Interviewer: The target is a DNA-binding transcriptional regulator of the CsgD family, from Aquisalimonas, and the sequence may be only one domain of it.
Target sequence: MVHERRRGQGCRRLRVGGLMKSDWFAGLQREIAAVGDVDQLGAVCERLCEHLKVPYYCFAMRLPTSFVDPALVVFDNYPEPFRDLYVELEGLNMDPVLLGTYEQSAPVYWDEVFAAVSPGSDQARFVEGAVRALGLLSGVSCGYRGARGQFAVLSVASRDDSAGLRRYLRAVAPRVMLAGACLHDSATRLLVEDPAQAVTPRERECLLWCAEGKTARETGELLSITERTVTFHLRNASAKLRVNSRQQAVARAVSLGIIEPRPVTVPTN
The binder is an 83-residue minibinder.
Starting binder sequence: SKKLSKEELKKEADEELIEIAENKQEIYNEMFFEDNPEKKEEFKKFVEEFKKEVPKLSKKEAKKRLNKGSDEFIEEVEEEEEE

Structure prediction before any mutation:
């Protein structure tokens, strides 16, 4: 059976840069969405690397458990000394790839950020000592901010530092980016509590006005309740969030996504 | 922290470069040489010759030769597609 339309003869599919066939990727996306525990997250990252033909990955998620010392979950196959060197050379402050993922949603290409590091700087010492010394010479990383205060990074990397490999990494970056988004969703489901029922709707309203800088009296006027009732709601919210002050309660509520700026309705023209 | 002899370090470096060359072949065949069996065969021969030469070269020289040679294949393919 043949449809009645002819296909063009001699049409060549363009190759180079940016494009990957999607025959395997839909299956991987379903695997990622179906993971039931954290051990399976590492396994799907390994399958990602097998399909992309790059040897190294790192998926890390910062959990919203503390402002100054948040819990960190890491799944990687980087060379064994990497973890100790990262801490020793203060990677959380010095890693230009990590810092780049804070500043943009688009993929961060390691060759670009490494080229921008000033020789002799602390960042240069980190890159040389913790990354390049271990053969992590090229890579691409993507960052993900979640609504519940979490942040994640997916990186893939290679010991190959050639222009050809860097072009390849740009071609596969869209799939790395999408895979990382899927991993971020599944890791969030497994590791980050849903704050939706952490406080009552009235408690949320009081926290929101407090975050806007309103006093309890002003908040009471805005909500048509007494100042004493606002204070009651803020104390209950503080207890539920396990903090001792209104200021801490607002900070925790913002960090966990319990409150956020309200959406704006765009006027119809 | 295991101390390796100079010959053991050289052997590890050679094996690493061979793995990179083989991985390049896999990537390039899929991405740059799709539907181009002549380029696939030419690059295969390049990799085979590189593997024979790598023990005779320093790590720095072998890496330079691998990268320069492999980049030339990509430049040729990209020039053809721009035309």
């Amino acid at each position: 059976m043949v449809h009645e339309r002819r296909r063009g003869q001699g049409c060549r599919r363009l190759r180079v840069g940016g494009l990957m066939k999607s025959d395997w990727f839909a299956g991987l996306q379903r695997e990622i969405a179906a993971v039931g525990d954290v051990d399976q997250l590492g396994a799907v990252c390994e399958r990602l690397c097998e399909h992309l033909k790059v040897p190294y990955y790192c998926f890390a998620m910062r959990l919203p458990t503390s402002f100054v010392d948040p819990a960190l979950v890491v799944f990687d196959n980087y060379p064994e000394p990497f973890r100790d060197l990262y801490v020793e050379l203060e990677g959380l402050n010095m890693d230009p790839v990590l810092l780049g993922t804070y500043e943009q949603s688009a993929p961060v290409y390691w060759d670009e950020v490494f080229a921008a590091v000033s020789p002799g700087s602390d960042q240069a010492r980190f890159v040389e000592g913790a990354v390049r010394a271990l053969g992590l010479l090229s890579g691409v990383s993507c960052g993900y901010r979640g609504a519940r205060g979490q942040f994640a990074v997916l990186s893939v990397a290679s010991r190959d530092d050639s222009a050809g490999l860097r072009r390849y990494l740009r071609a596969v970056a869209p799939r790395v980016m999408l895979a990382g988004a899927c991993l971020h969703d599944s890791a969030t489901r497994l590791l980050v509590e849903d704050p939706a029922q952490a406080v009552t709707p009235r408690e949320r309203e009081c926290l929101l006005w407090c975050a806007e800088g309103k006093t309890a009296r002003e908040t009471g006027e805005l909500l048509s309740i007494t100042e004493r009732t606002v204070t009651f709601h803020l104390r209950n919210a503080s207890a539920k969030l396990r903090v001792n002050s209104r200021q801490q309660a607002v900070a925790r509520a913002v960090s966990l996504g319990i409150i956020e700026p309200r959406p704006v309705t765009v006027p119809t023209n | 922290s295991k101390k390796l002899s100079k010959e053991e370090l050289k052997k590890e470096a050679d094996e690493e470069l061979i793995e990179i060359a083989e991985n390049k072949q896999e990537i390039y065949n899929e991405m740059f040489f799709e539907d181009n069996p002549e380029k696939k065969e030419e690059f295969k021969k390049f990799v085979e010759e590189f593997k024979k030469e790598v023990p005779k070269l320093s790590k720095k020289e072998a890496k330079k030769r691998l990268n320069k040679g492999s980049d030339e294949f990509i430049e040729e393919v990209e020039e053809e597609e721009e035309e």
Where does the binder sit?

Designer: Its helices 1 and 3 lie across a patch made of separate stretches of the target. One stretch holds Arg15, Gly17, Gly18 and Leu19, another His51, Leu52 and Lys53, and a third runs from Ser158 to Ala171. The patch is mixed: basic at Arg15, Lys53, Arg159 and Arg167, acidic at Asp160 and Asp161, and greasier around Leu19, Leu165, Tyr168 and Ala171. Every structure and every ranking discussed here is computed; none has been measured.

Interviewer: The first mutant combines E16T, E34D and N67F. What do the old residues do?

Designer: In helix 1, the binder's Glu16 packs on the target's Arg159 and forms a salt bridge with it. Glu34, in the loop after that helix, pairs with the target's Arg13 and Arg15. Asn67, in helix 3, hydrogen-bonds to Asp161 and packs on Ser162.

The mutant ranks worse, so the starting design remains the working design. The pose shifts. Thr16 keeps a hydrogen bond to Arg159 but has no charge to offer it, Asp34 only grazes the target's Lys21, and Phe67 packs on Asp160 and Ser162. Lys63 of the binder also loses its salt bridge with Asp161. Weaker charge pairing probably contributes, but the three edits can't be separated.

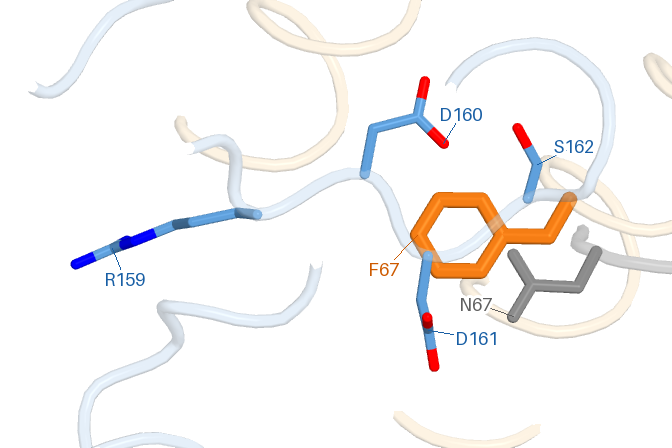
N67F in close-up, with the old side chain gray, the new one orange and the target's Arg159, Asp160, Asp161 and Ser162 blue. Dashes in these pictures mark polar contacts in a single prediction; some don't hold up in repeat predictions, and the text doesn't count them.

Interviewer: Next is I27L alone, a swap between two greasy side chains of equal size.

Designer: Ile27 is in helix 1, packed on the target's Lys53 and Tyr168.

This edit is predicted to impair binding by a large margin, and it is dropped. Leu27 still packs on both residues, and the binder's Glu26 even gains a salt bridge with Lys53. The contacts don't explain the drop. The two side chains branch differently, so shape may matter here, but that is only a guess.

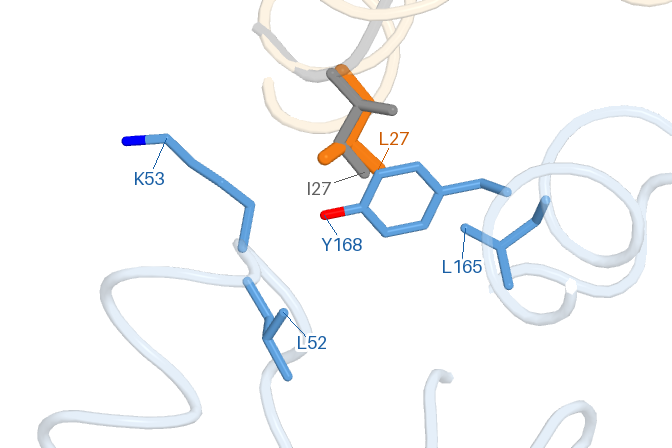
I27L in close-up, beside the target's Leu52, Lys53, Leu165 and Tyr168.

Interviewer: E34Y returns to the loop position, this time by itself. What is at stake?

Designer: The salt bridges from the binder's Glu34 to the target's Arg13 and Arg15, plus its packing on Arg15.

The mutant ranks about the same, and the working design is unchanged. Tyr34 gives up both charge pairs and packs on the target's Gly17 instead. The new packing may offset the lost charge.

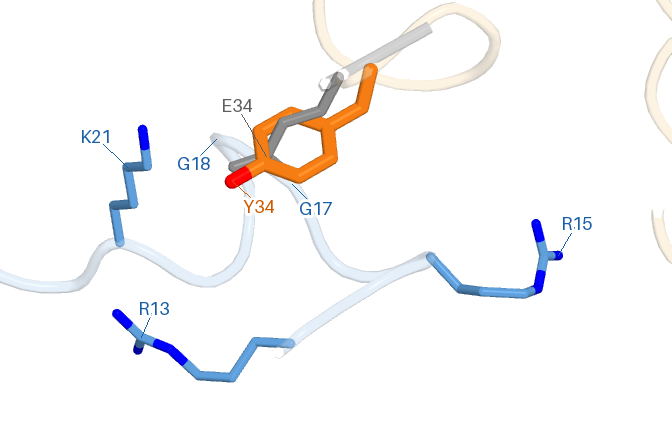
E34Y in close-up, with the target's Arg13, Arg15, Gly17, Gly18 and Lys21.

Interviewer: Then I74E puts an acid in helix 3. What does the isoleucine touch?

Designer: Ile74 packs on the target's Gly164. Close by, the binder's Glu78 holds a salt bridge with Arg167.

I74E ranks worse and is not kept. Glu74 does form a salt bridge with Arg167, but the pose shifts, Glu78 loses its own bridge to that same arginine, and Asn67 loses its hydrogen bond to Asp161. One likely reading is that the new acid replaces an existing charge pair instead of adding one, at the cost of a greasy contact.

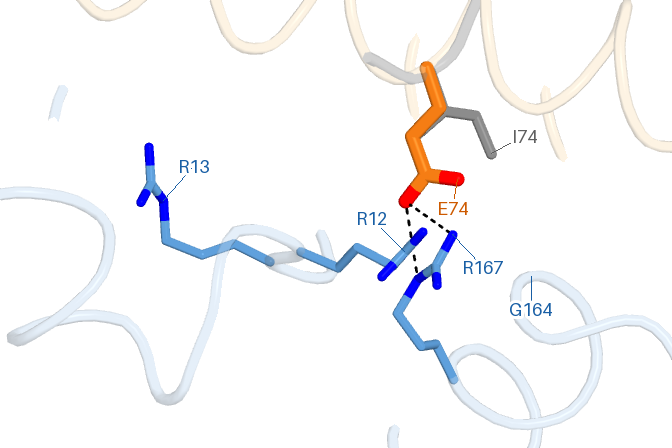
I74E in close-up, with the old binder laid onto the new pose and the target's Arg12, Arg13, Gly164 and Arg167 shown.

Interviewer: Another triple: E26N, E34W and D71N.

Designer: The binder's Glu26 makes only light contact with the target's Lys53. Glu34 has its arginine pairs, and Asp71, in helix 3, hydrogen-bonds to the backbone of Gly164.

Together these edits are predicted to impair binding, so all three are set aside. Asn26 still only brushes Lys53, Trp34 makes slight contact with Gly17 and Gly18, and Asn71 has no steady contact. Met31 gains packing on Arg167, while Asn67 loses its packing on Ser162. Losing the Asp71 bond may contribute. Lost charge at position 34 is a weaker explanation, because E34Y removes it without a predicted cost.

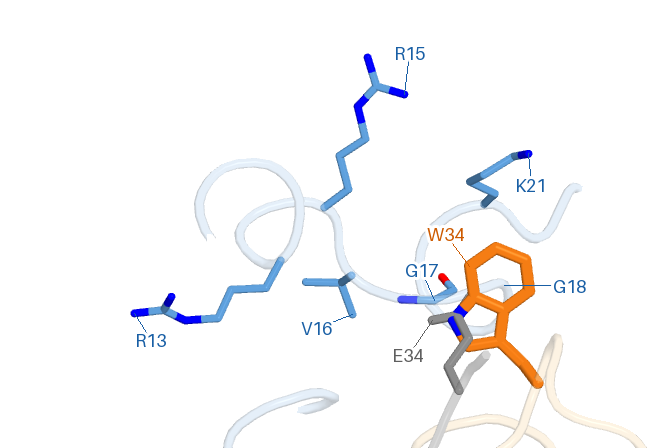
E34W in close-up, with the target's Arg13, Arg15, Val16, Gly17, Gly18 and Lys21.

Interviewer: E30R reverses a charge in helix 1. What does Glu30 pair with?

Designer: The target's Lys53, through a salt bridge.

The reversal leaves the ranking about level, and the edit isn't carried forward. Arg30 lightly touches Leu19, His51, Leu52 and Lys53. The binder's Glu26 now forms a salt bridge with Lys53, and Asp71 packs on Ala163. Glu26 taking over the pairing could explain why so little changes.

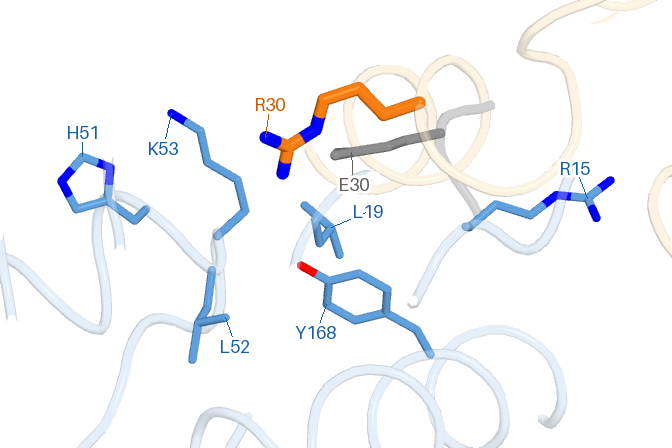
E30R in close-up, with the target's Arg15, Leu19, His51, Leu52, Lys53 and Tyr168.

Interviewer: K24R keeps the positive charge but changes the group that carries it. What does the lysine do?

Designer: Lys24, in helix 1, packs on the target's Asp160, forms a salt bridge with it and hydrogen-bonds to Ser162.

K24R ranks better and joins the working design. Arg24 keeps the salt bridge with Asp160 but not the bond to Ser162. Asn67 loses its contacts with Asp161 and Ser162, while Met31 gains packing on Arg167. A positive charge clearly suits Asp160, but the contact list doesn't show why arginine should outrank lysine.

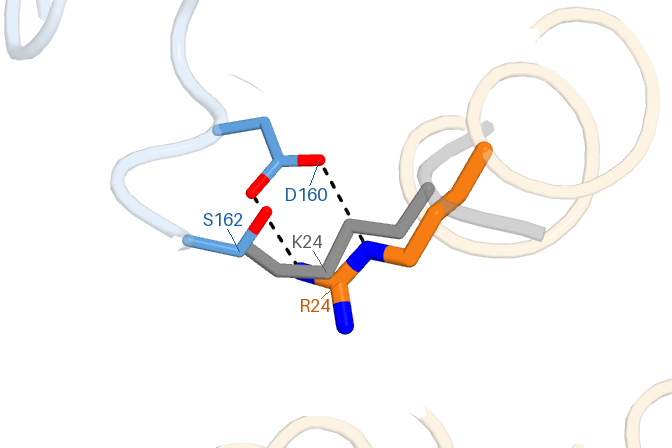
K24R in close-up, facing the target's Asp160 and Ser162.

Interviewer: On that background come I27F, E81Q and E83A.

Designer: Ile27 now packs on the target's Tyr168. Glu81, near the end of helix 3, lightly touches Arg12 and Arg13, and Glu83 has no steady contact.

The mutant ranks far worse, and the working design stands. Phe27 packs on Leu165 and Tyr168, and Gln81 hydrogen-bonds to Arg167, but the pose shifts. Glu16 loses its packing on Arg159, Ile20 its packing on Asp160, and Asn23 its hydrogen bond to the backbone of Lys53. The bulkier ring at position 27 may force the shift, though the edits were made together.

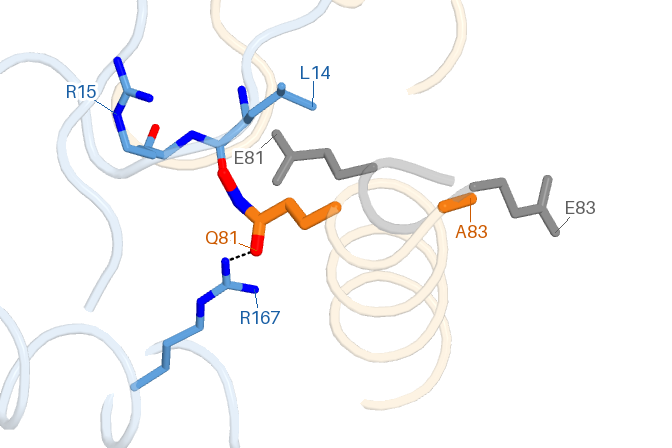
E81Q and E83A in close-up, with the old binder laid onto the new pose and the target's Leu14, Arg15 and Arg167 shown.

Interviewer: Now E26R, I27L and F33Y together.

Designer: Glu26 grazes the target's Lys53, Ile27 packs on Tyr168, and Phe33, in the loop, has no steady target contact.

Binding is predicted to be impaired severely, and none of the edits is kept. The model doesn't settle on a trustworthy docked arrangement, so there are no new contacts to interpret. I27L alone ranks far worse in the starting design, so it may account for much of this, but the trial doesn't isolate it.

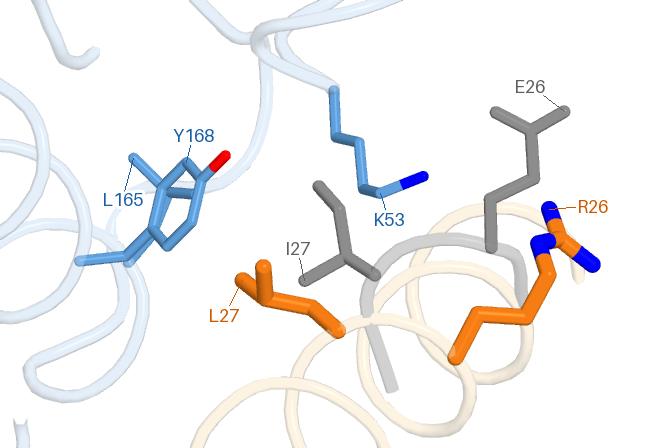
I27L and E26R in close-up, with the target's Lys53, Leu165 and Tyr168.

Interviewer: R24F, E26K and E30R change three charged positions along helix 1. What do they hold?

Designer: Arg24 has its salt bridge with the target's Asp160. Glu26 lightly touches Lys53, and Glu30 both packs on Lys53 and pairs with it.

This mutant ranks far worse too, and the working design is untouched. Again no docked pose can be relied on. The edits remove the positive charge facing Asp160 and put two new ones near Lys53, so repulsion is a plausible cause. E30R alone is neutral in the starting design, so it is unlikely to be the whole story.

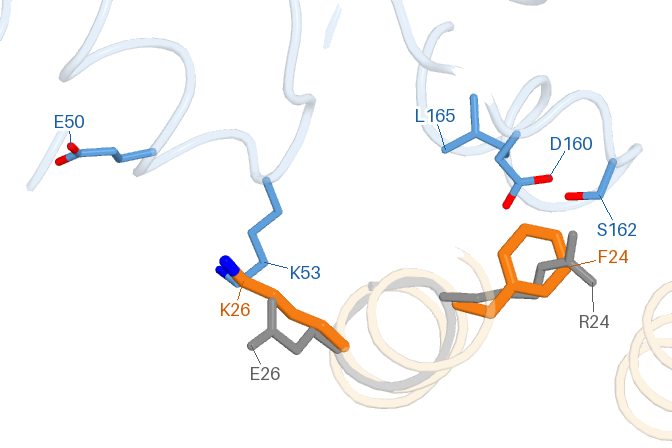
R24F and E26K in close-up, laid onto the earlier design's pose, with the target's Glu50, Lys53, Asp160, Ser162 and Leu165.

Interviewer: F32W trades one aromatic for a larger one. Where does Phe32 sit?

Designer: Near the end of helix 1, packed on the target's Gly164 and Arg167.

F32W is predicted to improve binding, and it enters the working design. Trp32 packs on the same two residues, while the binder's Tyr28 loses its packing on Gly164. The larger aromatic surface against Arg167 is a likely reason, though the contacts themselves show no gain.

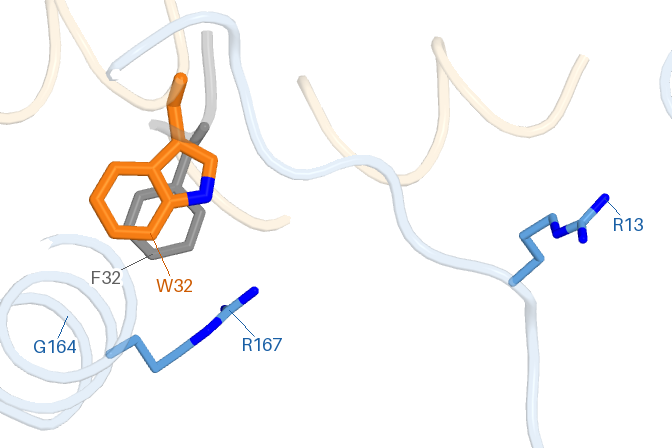
F32W in close-up, with the target's Arg13, Gly164 and Arg167.

Interviewer: E83Q removes a charge at the very end of the chain. Does Glu83 touch anything?

Designer: It has no steady contact with the target.

The ranking is essentially unchanged, so the edit isn't adopted. Gln83 makes no steady contact either, and the one recorded difference is that Glu30 no longer packs on Leu19. A position this detached would be expected to matter little.

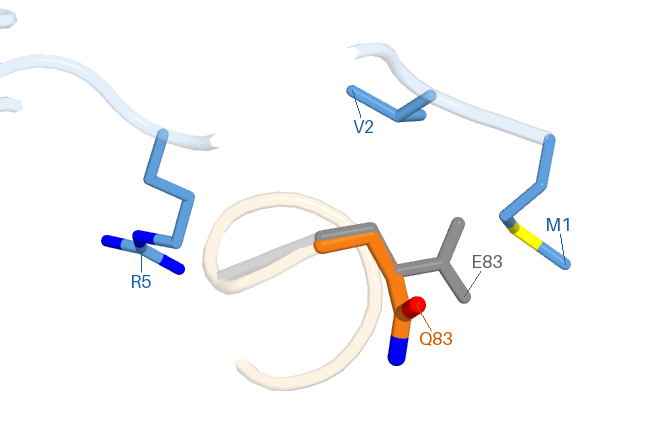
E83Q in close-up, with the old binder laid onto the new pose and the target's Met1, Val2 and Arg5 nearest.

Interviewer: E83Q comes back alongside E30L and M31Y. What do the two helix 1 residues contribute?

Designer: Glu30 packs on the target's Leu19 and pairs with Lys53. Met31 packs on Arg167, Tyr168 and Ala171.

The triple mutant ranks better, and all three edits are carried forward. Leu30 keeps the packing on Leu19 without the salt bridge. Tyr31 packs on Arg15, Tyr168 and Ala171. The pose shifts, and Trp32 now packs on Arg15 and Tyr168 as well, while its backbone hydrogen-bonds to Arg15. More greasy and aromatic contact probably helps. E83Q alone is neutral, which points to E30L and M31Y, but nothing separates those two.

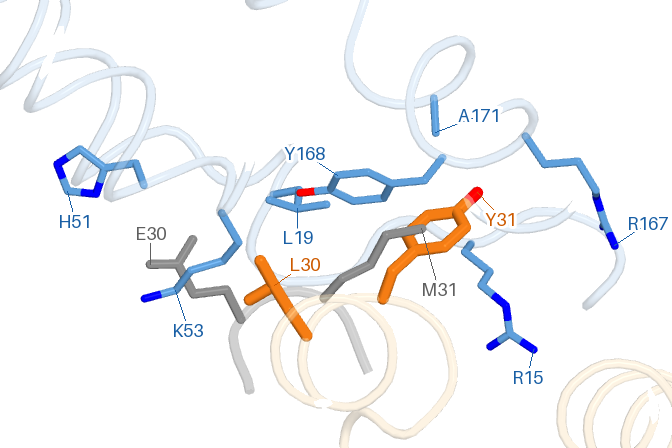
M31Y and E30L in close-up, with the target's Arg15, Leu19, His51, Lys53, Arg167, Tyr168 and Ala171.

Interviewer: And E79A, in helix 3?

Designer: Glu79 has no steady target contact.

E79A ranks about the same and is left out. Ala79 touches nothing on the target either, which fits a side chain that plays no direct part in the interface.

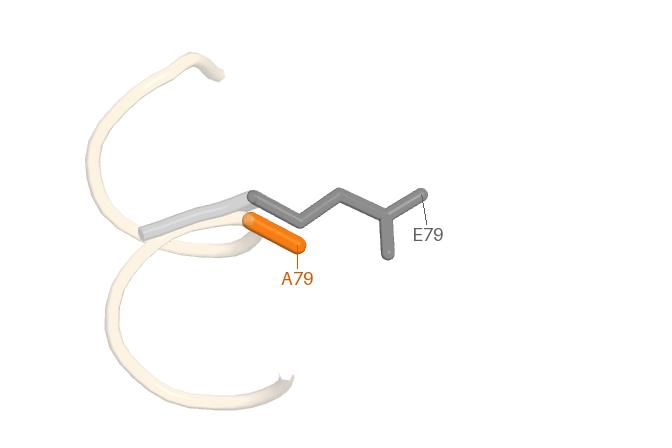
E79A in close-up, with no target residue near enough to be drawn.

Interviewer: Which design is best overall?

Designer: The working design with K24R, F32W, E30L, M31Y and E83Q. It ranks far better than the start, and its interface is predicted with confidence.
Final binder sequence: SKKLSKEELKKEADEELIEIAENRQEIYNLYWFEDNPEKKEEFKKFVEEFKKEVPKLSKKEAKKRLNKGSDEFIEEVEEEEEQ

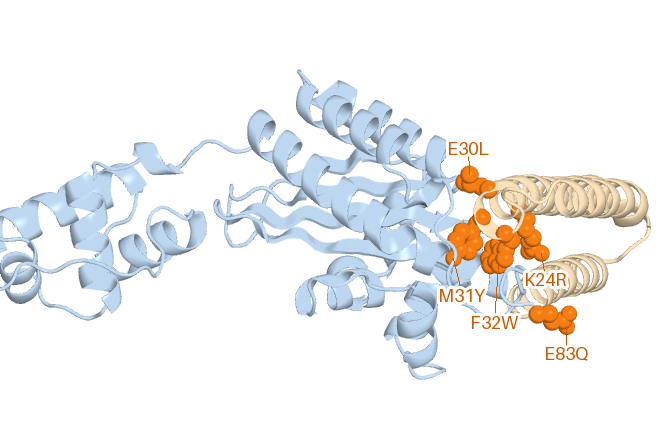
The whole final complex, with the target pale blue, the binder pale orange and the side chains that differ from the start as orange spheres.

Interviewer: So what does this target want from a binder?

Designer: The predictions favor a helix 1 that matches the patch stretch by stretch. Position 24 needs a positive charge for Asp160, with arginine ahead of lysine. Position 27 should stay isoleucine: leucine alone ranks far worse, and phenylalanine appears only in a combination that does too. Position 32 favors a large aromatic, tryptophan over phenylalanine, against Gly164 and Arg167. Leucine at 30 and tyrosine at 31 are favored as a pair, near Leu19 and around Arg15, Tyr168 and Ala171.

Some contacts are worth keeping although their value is less tested. Glu16 pairs with Arg159, and Asn23 bonds to the backbone of Lys53. In helix 3, Lys63 pairs with Asp161, Glu78 with Arg167 and Glu81 with Arg15.

Avoid an acid at position 74, where it disturbs the charge pairs already there. Be wary of adding several positive charges near Lys53, although that warning rests on combined edits. Position 34 tolerates tyrosine, while aspartate and tryptophan there appear only in combinations that rank worse. Positions 79 and 83 have little direct influence, so they are poor places to look for gains.